User: What surface of the target does this binder cover?

Model: The binder, a nanobody, covers a mostly helical patch of greasy and charged side chains on an archaeal DUF86 domain-containing protein. All structures and binding effects here come from computation, not measurement.

User: These are the starting sequences, each numbered sequentially along its chain.

Target: MKADRERLAKIIGDIEKYFADLEVLDLRRQDLSEKRNFYAASMLLFSLLNRMIDLGEELVFMKKLSIPDSYKMIFTLLARGKIISQSQATKLIDLVHARNLLAHEYQDFGEEEVWEILQQVVVIKEFVDSAKNIIKSHKE

Binder: EVQLQASGGGLVQAGGSLRLSCAASRSFLLVYLEGWYRQAPGKQRELVASISQDGTTNYPDSVKGRFAISRDNAENTVYLQMNSLKPEDTAVYYCNTILLSNREFWGQGTQVTVSS

Backbone model:
């Protein structure tokens, strides 16, 4: 119980740190044409999305939900368990797809895709807030 | 470092109007929420208007219909239009920005005094 809360707090702290690192880059859309900005943003987004998935996995375990067979199923299970809304789950699943695209590093993934992911990440903040409230109410 | 500068306060008669401005030192990519708060002497600070990244606004019942928040992204400025002012609106008004990192920035307060 105490170790579970410590793991959740660490994951949440990492998510907030990755957001802060993205804020430090101070990016506008045109700044992504510079390779150092593109790769820094891409790596930060990939790290952020992986910790989003880690947070979901930890919540599934803590709430004793079914064992997910995919990253997508994590957020489906959380919505069925009423831990997040169905609308939040849909958006988080879209970000799982974005994480898979970032993992491939090939020519068909570029500046516009990175910029689109940056416009979608507000749902991760909402998810973190939901997780914080669950941690408070779980107390053990 | 981000700085918020609130301005536009002053003395106004009941029934009057004021427009507050909150200028940011730079634009923000990852804004979650921007807002205006007020605090009268001896009272807790309270939200009076908020605007989210998608433009959704929220107001408590005490000011709904009288106050309006708006944002000018080109000028990095958030406004609070206050109409039909009442003596109970007298307070120090503060602007606030919350980022996706949960980092929070506050402007200096600006005094609004509404005389009867």
């Amino acid at each position: 119980m105490k170790a579970d809360r410590e793991r959740l707090a660490k994951i949440i702290g990492d998510i907030e740190k990755y957001f802060a690192d993205l804020e430090v880059l101070d990016l506008r859309r045109q700044d992504l044409s510079e390779k150092r900005n593109f790769y820094a943003a891409s790596m930060l987004l990939f790290s952020l999305l992986n910790r989003m998935i880690d947070l979901g996995e930890e919540l599934v375990f803590m709430k004793k939900l079914s064992i997910p067979d995919s990253y997508k199923m994590i957020f489906t299970l959380l919505a069925r368990g009423k831990i997040i809304s169905q609308s939040q789950a849909t958006k988080l699943i879209d970000l799982v797809h974005a994480r898979n695209l970032l993992a491939h590093e090939y020519q068909d993934f570029g500046e516009e895709e990175v910029w689109e992911i940056l416009q979608q990440v507000v749902v991760i903040k909402e998810f973190v807030d939901s997780a914080k409230n669950i941690i408070k109410s779980h107390k053990e | 470092e981000v700085q918020l500068q609130a301005s536009g306060g002053g003395l106004v008669q009941a029934g009057g109007s004021l427009r507050l401005s909150c200028a940011a030192s730079r634009s923000f990519l990852l804004v979650y929420l921007e807002g205006w708060y007020r605090q009268a002497p001896g009272k807790q600070r309270e939200l009076v208007a908020s605007i989210s990244q998608d433009g959704t606004t929220n107001y408590p019942d005490s000011v709904k219909g009288r106050f309006a928040i708006s944002r000018d992204n080109a000028e990095n400025t958030v406004y609070l239009q206050m109409n039909s002012l009442k003596p109970e609106d007298t307070a120090v008004y503060y602007c606030n920005t919350i980022l996706l990192s949960n980092r929070e920035f506050w402007g200096q307060g600006t005094q609004v005094t509404v005389s009867s």

If V31T were built, would it beat the starting design?

Model: Most likely, yes, so it becomes the running best. Neither residue at this CDR1 position touches the target steadily, so contacts don't explain the predicted gain.

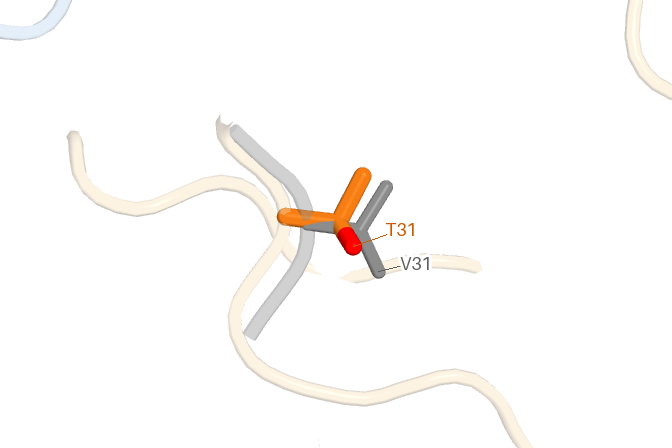
V31T, with no target residue near enough to draw; close-ups show old side chains gray, new ones orange and target residues blue. Dashes in these pictures mark polar contacts in a single prediction; a bond that most other predictions lack is treated as absent in the text.

User: Does L100I, in CDR3, hold the target more firmly than the running best?

Model: No, far less firmly, as modelled. Leucine rests against target F19, V121, V122 and K125. Isoleucine loses V121 and a backbone hydrogen bond to target E23, and binder S101 slips off target F19 and A20. Branching beside the backbone may fit poorly.

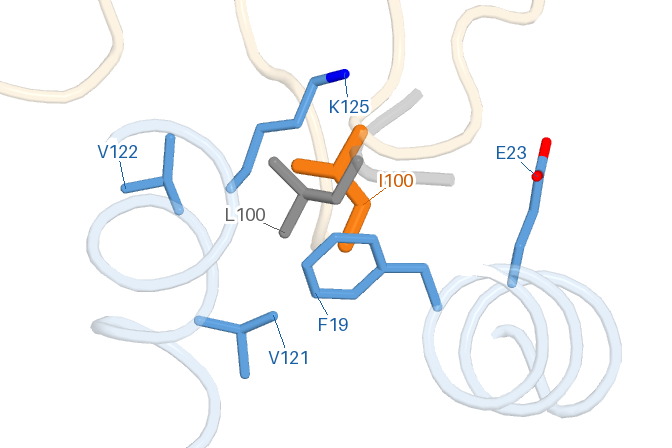
L100I with target F19, E23, V121, V122 and K125.

User: Would S101I be worth keeping?

Model: No, predicted binding declines sharply. This CDR3 serine nestles against target F19 and A20, hydrogen-bonding to E23 through both backbone and side chain. Isoleucine, bulkier and without a hydroxyl, yields no reliable pose.

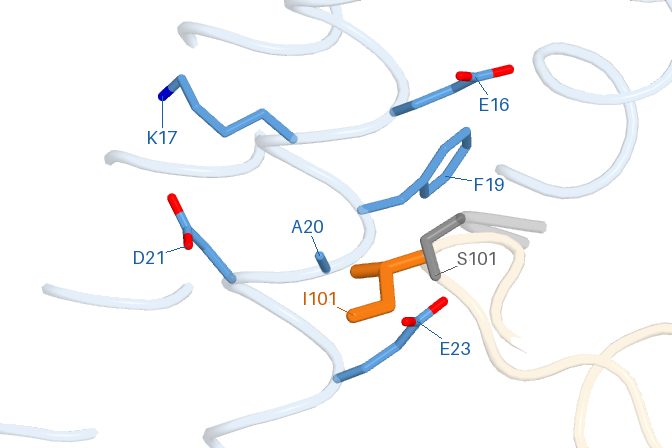
S101I on the earlier pose, near target F19, A20 and E23.

User: Would L30D beat the running best?

Model: Probably not; it should fall far short. In CDR1, leucine lies against target L22 and E23, while aspartate keeps only L22. Despite new contacts elsewhere, binder L100 and S101 lose their backbone bonds to target E23. Like charges plausibly repel.

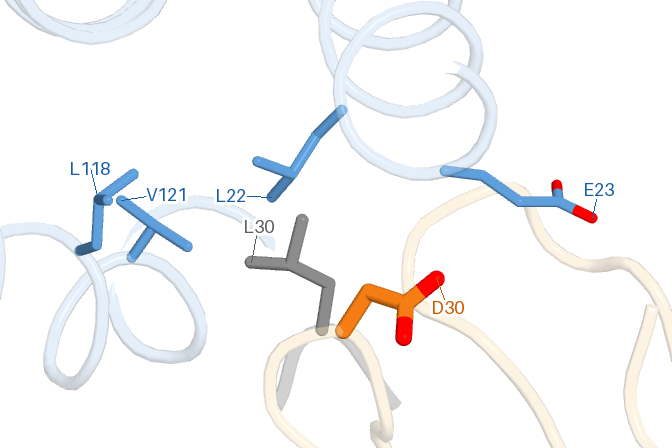
L30D with target L22 and E23.

User: Is the hold firmer with S101N?

Model: No, it is predicted to be much weaker, and no dependable pose emerges. Asparagine can hydrogen-bond, but may be too large for serine's place beside target F19 and A20.

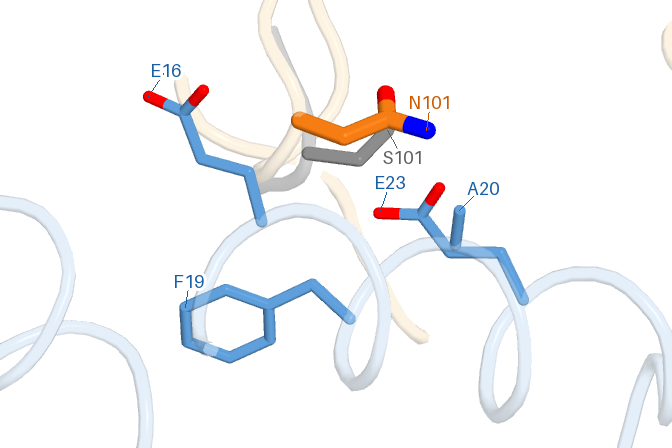
S101N on the earlier pose, near target F19, A20 and E23.

User: Are E34M and N102S together worth adopting?

Model: Yes, predicted binding improves, and both carry forward. In CDR3, S102 keeps asparagine's hydrogen bond to target K125 and adds one to E16. Position 34, in CDR1, has no lasting contact either way. The new bond may help, but neither replacement is tested alone.

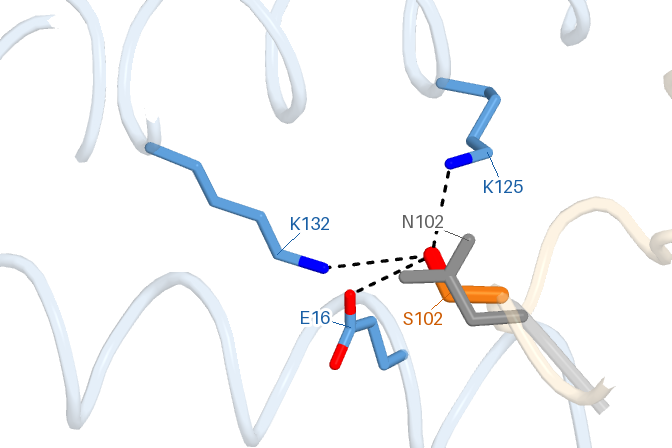
N102S with target E16, K125 and K132.

User: Would L29V with L30I outdo the running best?

Model: Probably not; the predicted loss is large. CDR1 position 29 keeps target W115 but loses L118, position 30 keeps E23 but loses L22, and binder L100 leaves target V121. Leucine's shape seems to suit this greasy patch, though either replacement could be responsible.

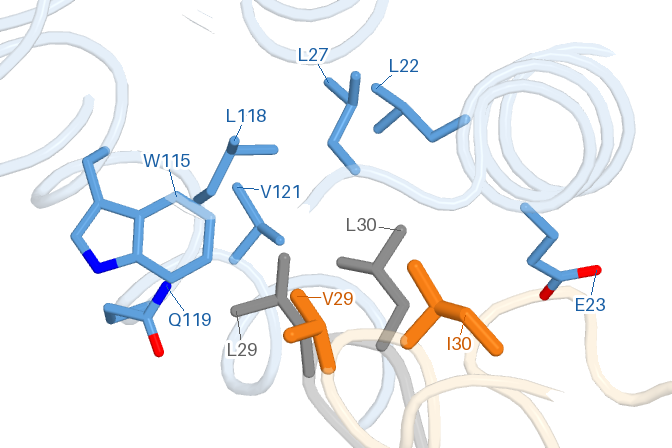
L29V and L30I with target L22, E23, W115 and L118.

User: Does L100I with S101G tighten binding?

Model: No, modelled binding is far weaker. Isoleucine again misses target V121, while glycine gives up F19, A20 and the side-chain bond to E23. Binder S102 loses target E16, and binder D54 nears the like-charged target E126. L100I already fares badly alone, so glycine's share is unclear.

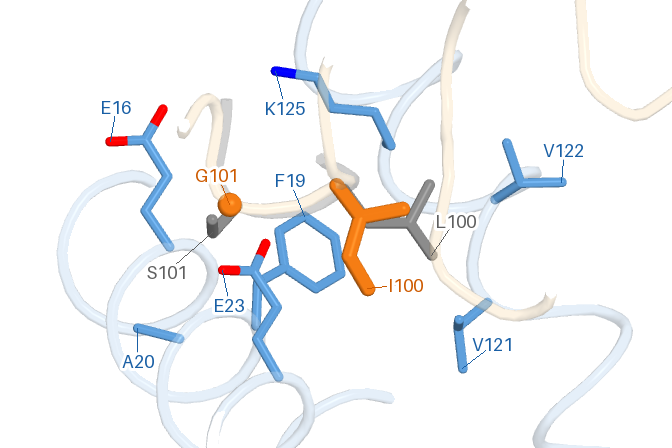
L100I and S101G with target F19, A20, E23 and V121.

User: Is L99R worth keeping?

Model: No, predicted binding declines. Both side chains at this CDR3 position lean on target E23, and arginine gains no salt bridge despite its opposite charge. The contacts leave the decline unexplained.

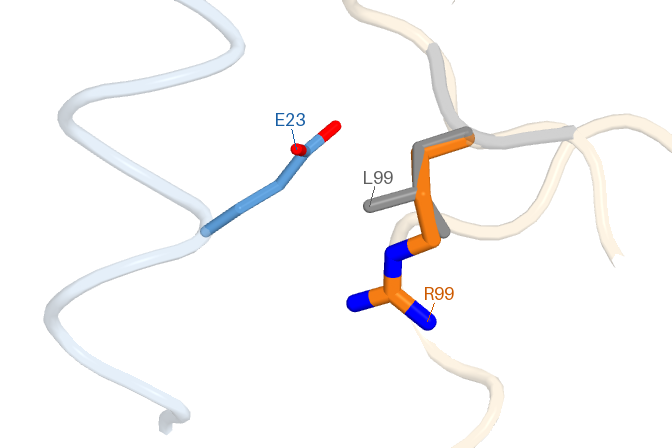
L99R with target E23.

User: Would L100Y beat the running best?

Model: Probably not; they'd be about even, so leucine stays. Tyrosine keeps leucine's contacts, including target V121, suggesting room for a ring. Elsewhere, binder L29 trades target L118 for L27, and binder R26 gains a salt bridge to target D26.

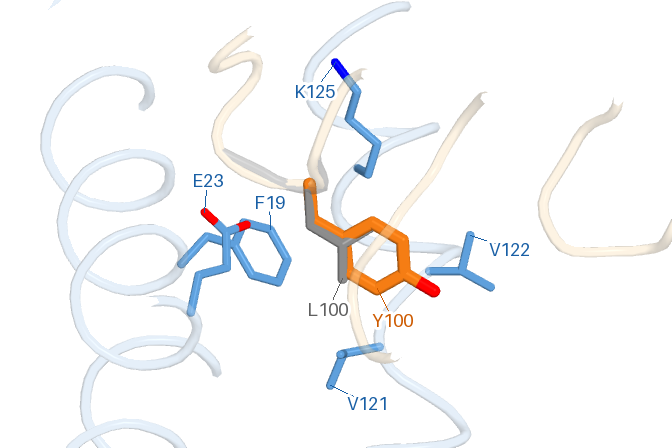
L100Y with target F19, E23, V121, V122 and K125.

User: Is the target held more firmly with L100V?

Model: No, less firmly, as computed. Valine keeps the backbone bond to target E23 but, like isoleucine, misses V121. Both branch beside the backbone, which may limit their reach.

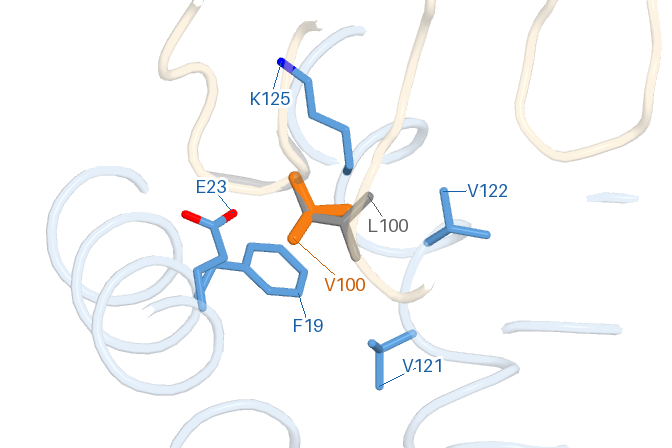
L100V with target F19, E23, V121, V122 and K125.

User: Would S102L be worth adopting?

Model: No, predicted binding drops steeply, with no trustworthy pose. Leucine's side chain cannot reproduce serine's hydrogen bonds to target E16 and K125, and presumably sits badly between those charges.

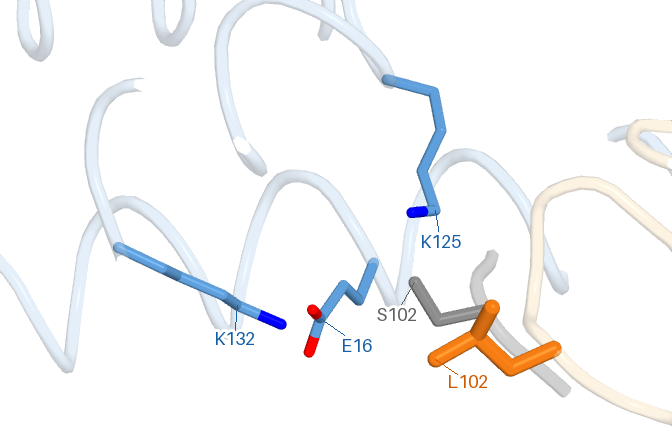
S102L with target E16, K125 and K132.

User: Would S101K surpass the running best?

Model: Probably not; it is expected to trail badly, and its placement is uncertain. Lysine could in principle pair with target E23, but is likely too long for serine's niche.

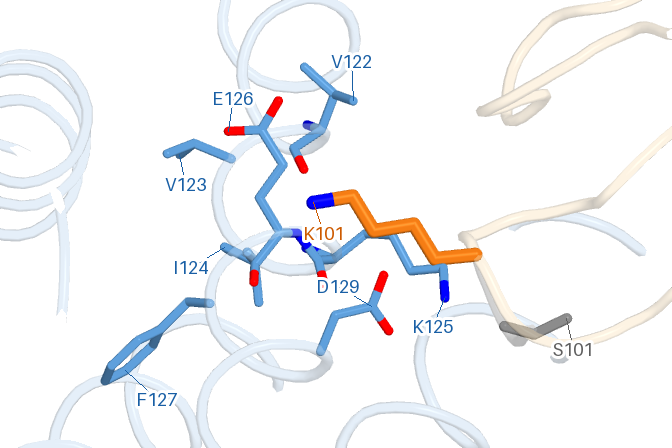
S101K on the earlier pose, with target V122, K125, E126 and D129.

User: Does R103V give a firmer hold?

Model: No, a far weaker one is predicted, without a convincing pose. This CDR3 arginine lies against target A20 and forms a salt bridge with E23. Valine has neither its reach nor its charge.

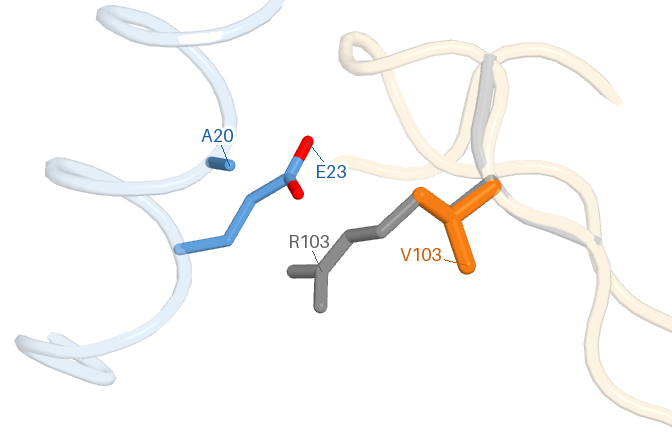
R103V on the earlier pose, with target A20 and E23.

User: Is S101T worth keeping?

Model: No, modelled binding declines greatly. Threonine retains target F19, A20 and the side-chain bond to E23. However, binder positions 100 and 101 lose their backbone bonds to that glutamate, and binder S102 loses target E16. Even one extra methyl seems to displace the loop.

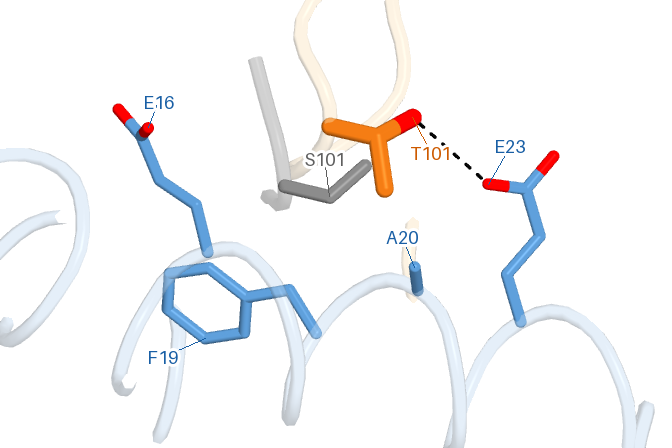
S101T with target E16, F19, A20 and E23.

User: Would Q53N beat the running best?

Model: Probably not; they are predicted to be level, so glutamine stays. Either amide at this CDR2 position touches target V122, so the shortening appears harmless.

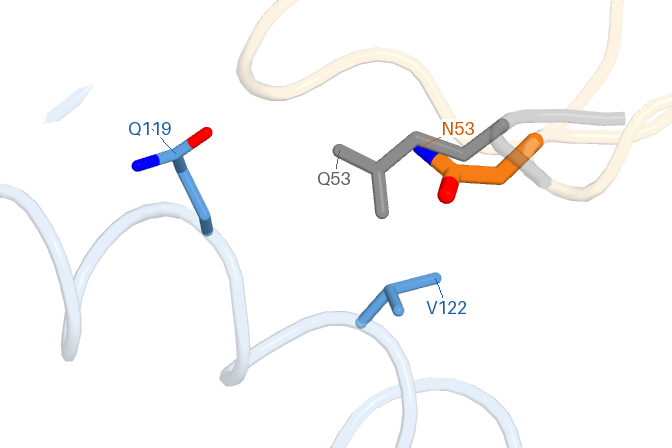
Q53N with target Q119 and V122.

User: Does R103L bind more firmly?

Model: No, much less firmly in the prediction, and the pose is unresolved. Leucine is longer than valine but equally unable to pair with target E23, suggesting arginine's charge matters.

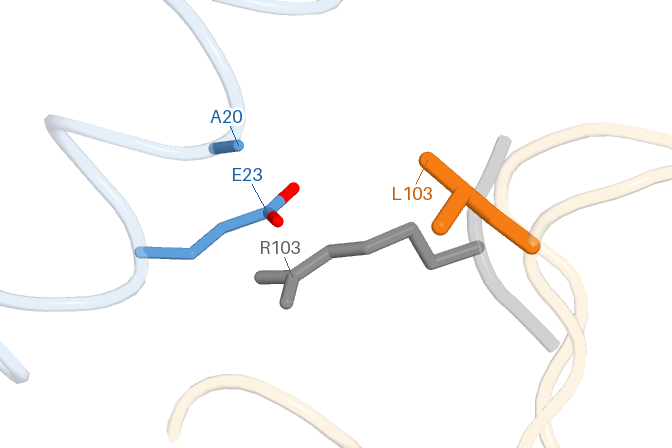
R103L on the earlier pose, with target A20 and E23.

User: Would R26N be worth adopting?

Model: Yes, predicted binding improves, and it is kept. This CDR1 position loses a hydrogen bond to the backbone of target E23 but still touches D26, and binder S27 gains a backbone hydrogen bond to that aspartate. The shorter side chain may let the loop settle closer.

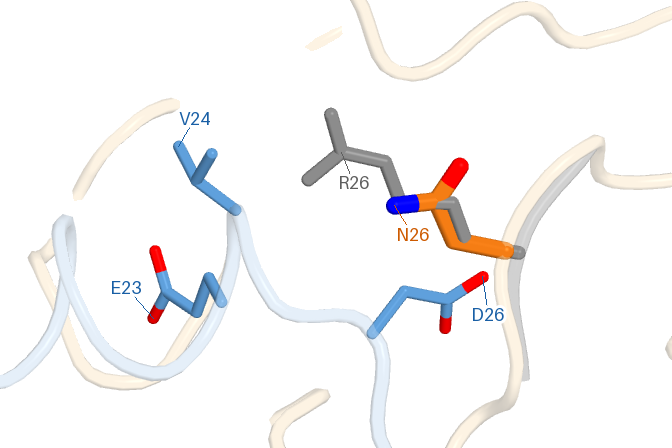
R26N with target E23, V24 and D26.

User: Which design is best overall?

Model: The one carrying R26N, V31T, E34M and N102S. It is predicted to bind far better than the start, with a confidently modelled interface.

Its sequence: EVQLQASGGGLVQAGGSLRLSCAASNSFLLTYLMGWYRQAPGKQRELVASISQDGTTNYPDSVKGRFAISRDNAENTVYLQMNSLKPEDTAVYYCNTILLSSREFWGQGTQVTVSS

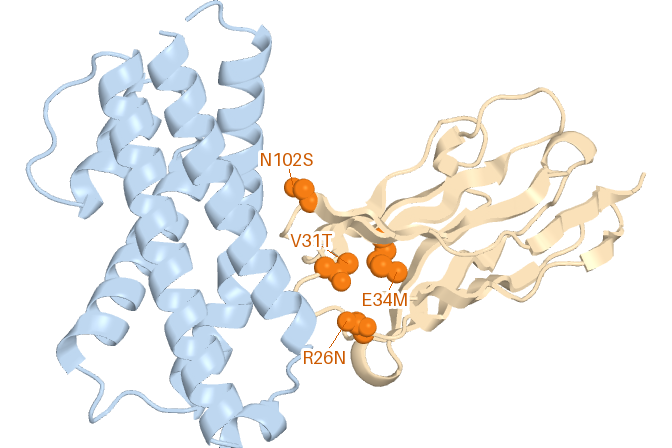
The final complex, target pale blue and binder pale orange, with side chains changed from the start as orange spheres.

User: What does this target want from a binder?

Model: The predictions favor a closely fitted CDR3 around target E23: serine at binder 101 for its small size and hydroxyl, arginine at 103 for the salt bridge, and leucine over arginine at 99. Binder 100 does best with leucine or tyrosine reaching target V121, and 102 suits a small polar residue between target E16 and K125.

In CDR1, they favor the leucine pair at 29 and 30 against target W115, L118 and L22, and asparagine at 26 beside target D26. They argue against valine or isoleucine at binder 100, anything larger than serine at 101, greasy replacements at 102 or 103, and negative charge at 30.